Q: What is the starting design, and how does it sit on its target?

A: It is a 70-residue minibinder with no confidently predicted pose on its target, a proteasome subunit beta from leotiomyceta. All structures and binding outcomes here are computed, not measured.

Q: The two sequences are these.

Target: MEVLLGITGKDFVLIAASKAAMRGATILKTSDDKTRQLNKHTLTAFSGEAGDTIQFSEYIQANAQLYSMRNETDLSPKALANYVRGELASSLRSRKPYNVNLLLGGVDPITNKPSLFWLDYLAALAPVPYAAHGYAQYYCLSILDKHHQPDISLEEGIKLLVLCTDELKRRMPIDFKGMTVKAVTKDGVQVIPFDDDKIVKSA

Starting binder: SDEPIRGLIELLQRLARRYERRMAAAEDNGDDDDDDDDDDDDEDAFANAYLRHQYQQMKRLLRILQAQLQ

Folding the sequences together gives this model.
């Protein structure tokens, strides 16, 4: 039961992914990091078939890093999103397609313009101001559709994320064992402390 | 118990109506998705393809959940 969340604001993208790896109701792992940094200003989070997610995400990360080394420049977030979609489309023509869904977020280091892209395993791609993947996405989308604004600060974005995780705790019978939360800004990718035990002032 | 399923059905119906309204508004304003023009801050606007995709997934899930109540 995996959850991915992405939120854009004025000059950032927040990406959050549930830490628990599950098989049915059994927790297999409580510290699984479902993100990969593709370059200095681009981060992706993924969910889906357990073997597929790691294999695919490390494959696209390696190619993104190789491009940056060969060309001494990074692909833009939009170019990376289209590259990833192309790989998912090729996967659909193979014998066993990857079952991987992604959120891809980045910030232009010159303009501070954030971009968030939603991708699914059928190679659909869309630019979005916020998105979710997973079983619980509709609870989160209900909150984000109501409260999100394009010019919110990072602090306001984190508050929206808290509203989403509080809703998930109320609706879901299983504790997620926390979320990996990272922000992308013009300065790159940073880990945001996000401790469920220390989250206060939820509604 | 069917209580959690009914709660999710009601949520999905509300979201589907919201997405119907968003799709209708987007079609009335224009007939093309000319989003290669990136010089505007349109981060609060969803592309029609995304809205249609999510709407179709919501409707598919609704059919599955409603069948389980029978």
């Amino acid at each position: 039961m995996e959850v991915l969340l992405g939120i854009t604001g004025k000059d950032f993208v927040l990406i959050a992914a549930s830490k628990a790896a599950m098989r049915g109701a059994t927790i297999l792992k409580t510290s699984d990091d479902k993100t990969r940094q593709l370059n200095k200003h681009t981060l992706t989070a993924f969910s889906g078939e357990a073997g597929d997610t790691i294999q695919f995400s490390e494959y696209i990360q390696a190619n993104a890093q190789l491009y940056s080394m060969r060309n001494e420049t990074d692909l833009s977030p939009k170019a990376l999103a289209n590259y990833v979609r192309g790989e998912l489309a090729s996967s659909l023509r193979s014998r066993k397609p990857y079952n991987v869904n992604l959120l891809l977020g980045g910030v232009d280091p010159i303009t501070n313009k954030p971009s968030l892209f939603w991708l699914d395993y059928l190679a659909a791609l869309a630019p979005v101001p916020y998105a979710a993947h997973g079983y619980a996405q509709y609870y989160c989308l209900s909150i984000l559709d109501k409260h999100h604004q394009p010019d919110i600060s990072l602090e306001e974005g984190i508050k929206l994320l808290v509203l989403c995780t509080d809703e998930l705790k109320r609706r879901m019978p299983i504790d997620f064992k926390g979320m990996t939360v990272k922000a992308v800004t013009k300065d790159g990718v940073q880990v945001i402390p996000f401790d469920d035990d220390k989250i206060v002032k939820s509604a | 118990s069917d209580e959690p399923i009914r709660g999710l059905i009601e949520l999905l119906q509300r979201l589907a109506r919201r997405y119907e309204r968003r799709m209708a508004a987007a079609e009335d304003n224009g007939d093309d998705d000319d989003d290669d023009d990136d010089d505007d801050d349109d981060e609060d606007a969803f592309a029609n393809a995304y809205l249609r995709h999510q709407y179709q997934q919501m409707k598919r899930l609704l059919r599955i959940l409603q069948a389980q109540l029978q």

What does A47Y do in the first trial?

A: The variant is expected to be a stronger binder and becomes the reference, the design that subsequent substitutions build on and are compared with. A pose emerges in which Tyr47, in the binder's second helix, lies against the target's loop residues Val128 and Pro129. The ring plausibly covers nonpolar surface that alanine cannot reach.

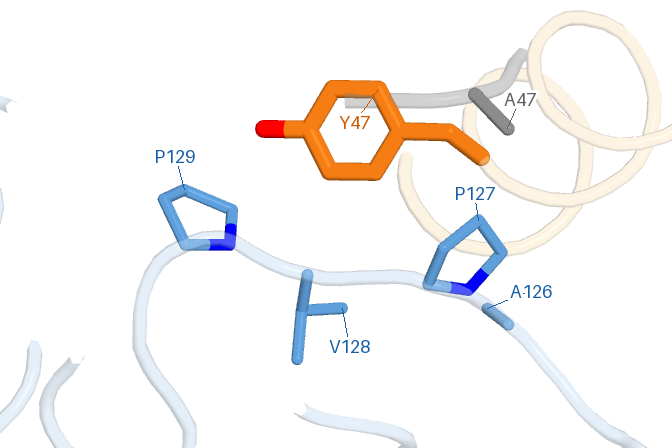
A47Y beside target Val128 and Pro129, with the old side chain gray, the new one orange and target residues blue. Each close-up shows one of several predicted models, with close polar atoms joined by dashes; the text follows the consensus of the predictions, so the two can differ.

Q: What about R22D/E43D/L61Y?

A: This is predicted to be strongly deleterious, and no reliable pose remains. In the reference, binder Arg22 hydrogen-bonds to target Tyr130 and forms a salt bridge with Asp145. Binder Glu43 pairs with target Lys78 and touches Pro127, while binder Leu61 meets target Tyr138. Charge reversal near Asp145 could cause repulsion, but the substitutions cannot be judged separately.

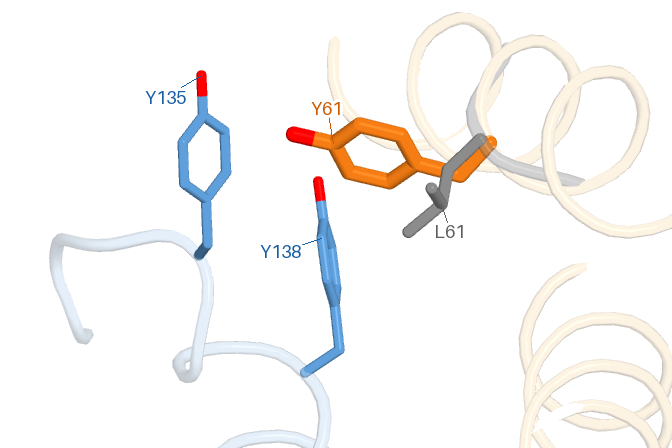
L61Y laid onto the reference pose, near target Tyr135 and Tyr138.

Q: How does L15Q fare?

A: It is predicted to destabilize the complex greatly, leaving the binder's placement uncertain. Leu15, in the binder's first helix, rests against Tyr138 and Ser142 on a target helix. A polar amide probably suits that sheltered spot poorly.

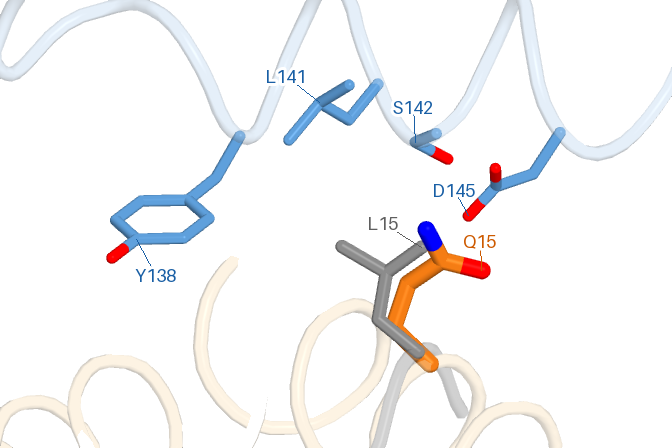
L15Q overlaid on the reference pose, with target Tyr138, Leu141, Ser142 and Asp145.

Q: And L12W?

A: The change is computed to be highly unfavorable. Binder Leu12, also in the first helix, contacts target Tyr138, whereas the tryptophan variant has no dependable pose. Its large ring may not fit.

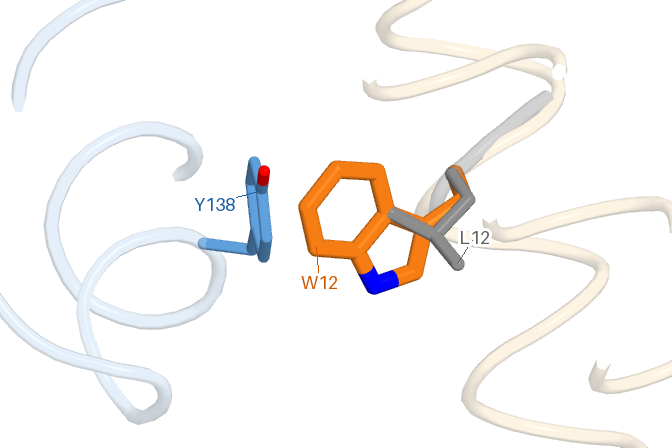
L12W placed on the reference pose beside target Tyr138.

Q: What happens with L12V?

A: This too is expected to be a much weaker binder, without a settled pose. Valine is shorter, may fall short of target Tyr138, and favors helices less. With both a larger and a smaller residue faring badly, binder position 12 seems to need leucine's shape.

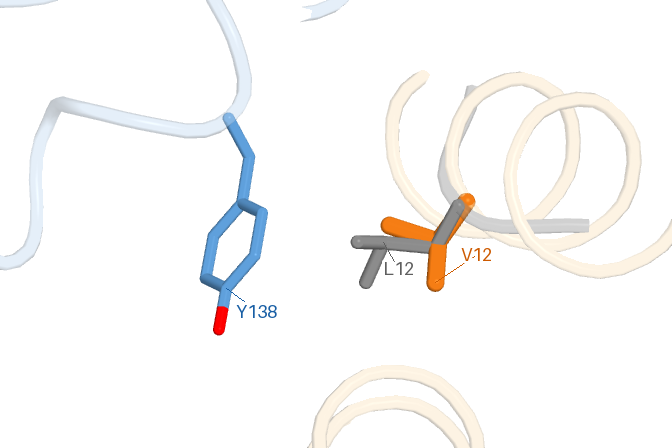
L12V superimposed on the reference pose beside target Tyr138.

Q: What comes of E43V/F46V/H53Y?

A: The combination is predicted to be deleterious, and the pose becomes uncertain. Along the reference's second helix, Glu43 pairs with target Lys78, Phe46 grazes target Leu125, Ala126 and Pro127, and His53 meets target Trp118. Valine cannot make the salt bridge, and two valines could weaken the helix, though neither effect is isolated.

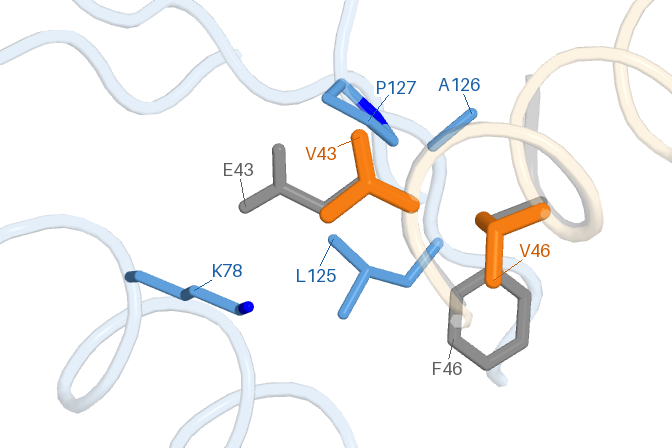
F46V and E43V, with target Lys78, Leu125, Ala126 and Pro127.

Q: How about L15M/Y19L/E43S?

A: These are predicted to destabilize the complex severely. The variant has no trustworthy pose, and it alters binder Leu15's contact with target Tyr138 and Ser142, binder Tyr19's glancing contact with target Leu141 and Asp145, and binder Glu43's bridge to target Lys78. Any of these could matter.

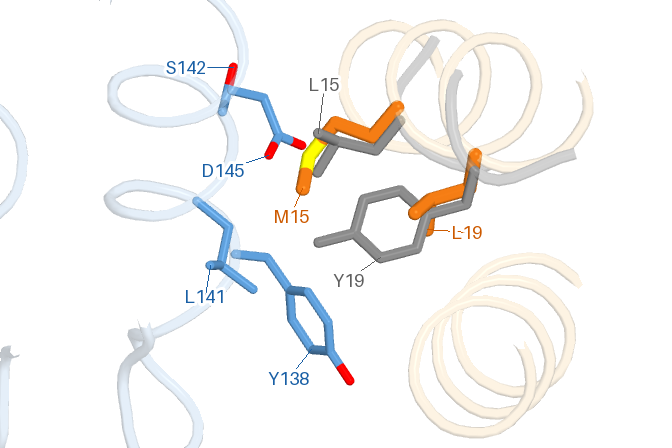
L15M and Y19L laid onto the reference pose, near target Tyr138, Leu141, Ser142 and Asp145.

Q: What does F46Q/H53Y do?

A: The pair is predicted to be beneficial and joins A47Y in the reference. Where binder Phe46 only brushed the target's strand, Gln46 settles against its Ala126 and Pro127, perhaps because it is slimmer and more flexible. Binder Tyr53 keeps histidine's contact with target Trp118. Neither earns the credit alone, but H53Y's presence here suggests the valines were the trouble earlier.

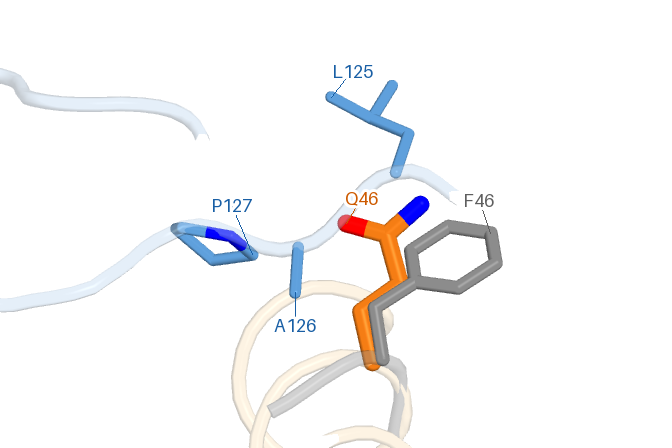
F46Q beside target Leu125, Ala126 and Pro127.

Q: And Q46L/Y50I/Q57I?

A: The result is expected to be a far weaker binder, with no clear placement. Besides Gln46's contacts, the binder gives up Tyr50, which spans target Trp118, Ala126 and Val128, and Gln57, which skims target Tyr138. Isoleucine may be unable to cover that span, although the cause could lie at any of these positions.

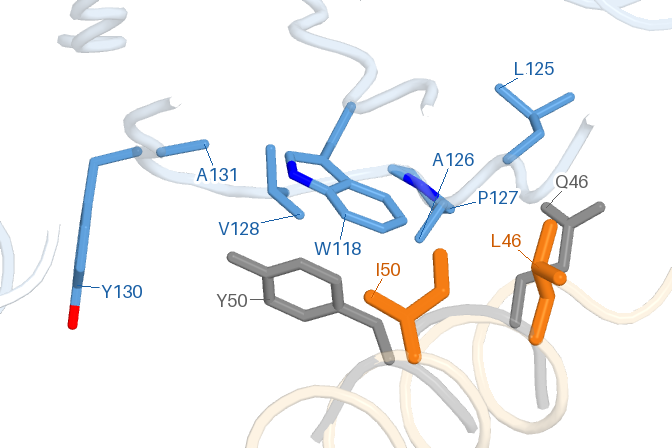
Y50I and Q46L overlaid on the reference pose, near target Trp118, Ala126, Pro127 and Val128.

Q: What is the outcome for L11Y/L61K?

A: It is computed to be unfavorable. Binder Leu11 touches target Tyr138, Tyr139 and Ser142, while Tyr11 keeps the latter two and hydrogen-bonds to target Glu167. Binder Leu61 also touches Tyr138, but Lys61 makes no lasting target contact. The new hydrogen bond apparently does not compensate for the lost packing around Tyr138.

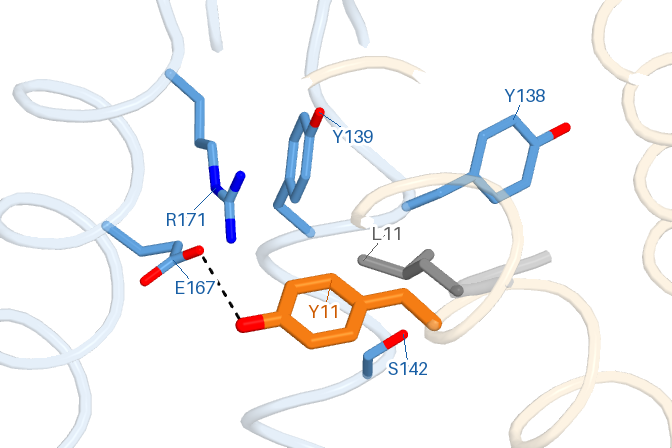
L11Y with target Tyr138, Tyr139, Ser142 and Glu167.

Q: What does L8F bring?

A: It is predicted to stabilize the complex and is carried into the reference. Near the start of the binder's first helix, Leu8 reaches only target Tyr139, whereas Phe8 meets both Tyr138 and Tyr139. Binder Leu15 loses its Tyr138 contact, but a ring spanning both tyrosines seems to outweigh that.

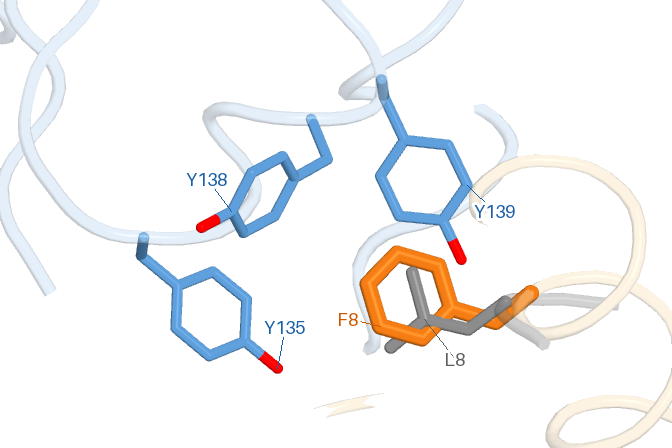
L8F near target Tyr135, Tyr138 and Tyr139.

Q: And F8W?

A: That substitution is predicted to be strongly deleterious. Binder Trp8 touches target Tyr138 and Tyr139 just as Phe8 does, so the contacts do not explain the drop. The bulkier ring may fit less well.

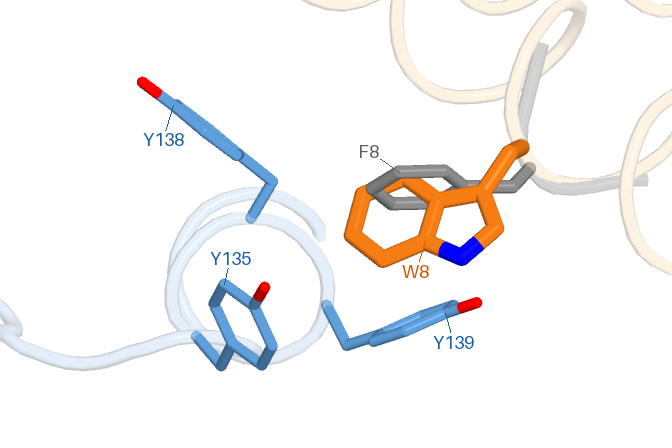
F8W near target Tyr135, Tyr138 and Tyr139.

Q: How does M58N fare?

A: It is computed to be very unfavorable. Met58, in the binder's second helix, lies against target Tyr138, while the shorter, polar Asn58 holds no steady contact. In the binder's first helix, Leu15 regains Tyr138 but loses target Asp145, and Leu11 loses target Ser142. Methionine may therefore help seat both helices.

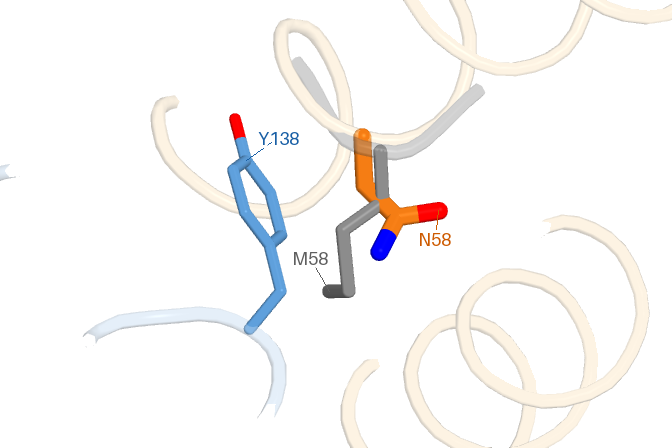
M58N beside target Tyr138.

Q: What about R18L/Y47F?

A: Together they are predicted to destabilize the complex greatly, and no reliable pose is found. Binder Arg18 packs against target Asp145 and forms a salt bridge that leucine cannot make. Phenylalanine keeps the ring that binder Tyr47 lays on target Val128 and Pro129, but lacks the hydroxyl. The lost charge is the likelier cause, though this is not isolated.

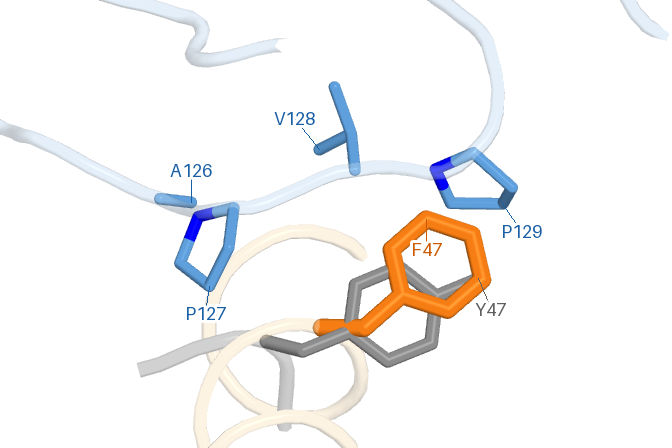
Y47F near target Ala126, Pro127, Val128 and Pro129.

Q: What does R22K/D31A/N48L do?

A: This variant is expected to be a stronger binder and becomes the reference. Binder Lys22 keeps arginine's hydrogen bond to target Tyr130 and salt bridge with Asp145. Binder positions 31 and 48 have no persistent target contact before or after, so the contacts leave the gain unexplained. Alanine and leucine both favor helices and might steady the fold.

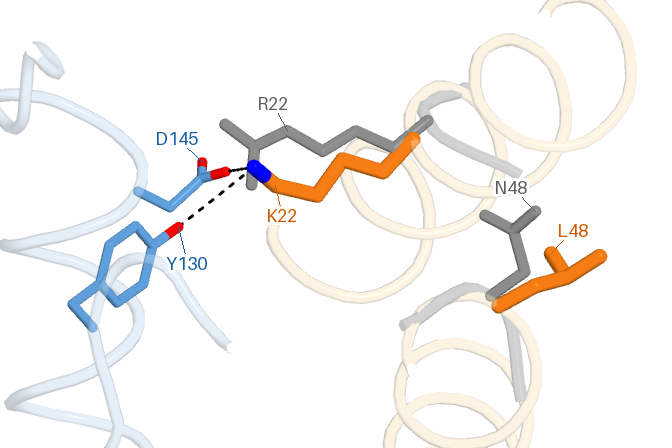
R22K and N48L, with target Tyr130 and Asp145.

Q: Which design is best overall?

A: That last variant, carrying L8F/R22K/D31A/F46Q/A47Y/N48L/H53Y. It has a confidently predicted interface and is expected to be a far stronger binder than the starting design.

Final binder: SDEPIRGFIELLQRLARRYERKMAAAEDNGADDDDDDDDDDDEDAQYLAYLRYQYQQMKRLLRILQAQLQ

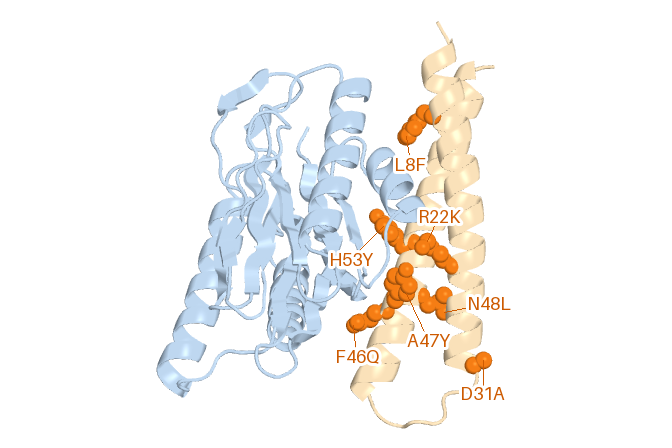
The whole final complex, with the target pale blue, the binder pale orange and side chains that differ from the start as orange spheres.

Q: What does this target want from a binder?

A: The predictions favor nonpolar side chains gathered around target Tyr138 and Tyr139, supplied by binder Phe8, Leu11, Leu12, Leu15, Met58 and Leu61. On the neighboring strands and loop, they favor binder Tyr47 over target Val128 and Pro129, Tyr50 and Tyr53 against target Trp118, and Gln46 against target Ala126 and Pro127. Complementary charges flank this packing: binder Arg18 and Lys22 pair with target Asp145, and binder Asp39 and Glu43 with target Lys78.

The predictions disfavor tryptophan at binder positions 8 and 12, valine at 12, and polar amides at 15 and 58. Removing the charge at binder position 18, reversing it at 22, or replacing Glu43, Tyr50 or Leu61 also looks risky, though that evidence comes only from combined substitutions.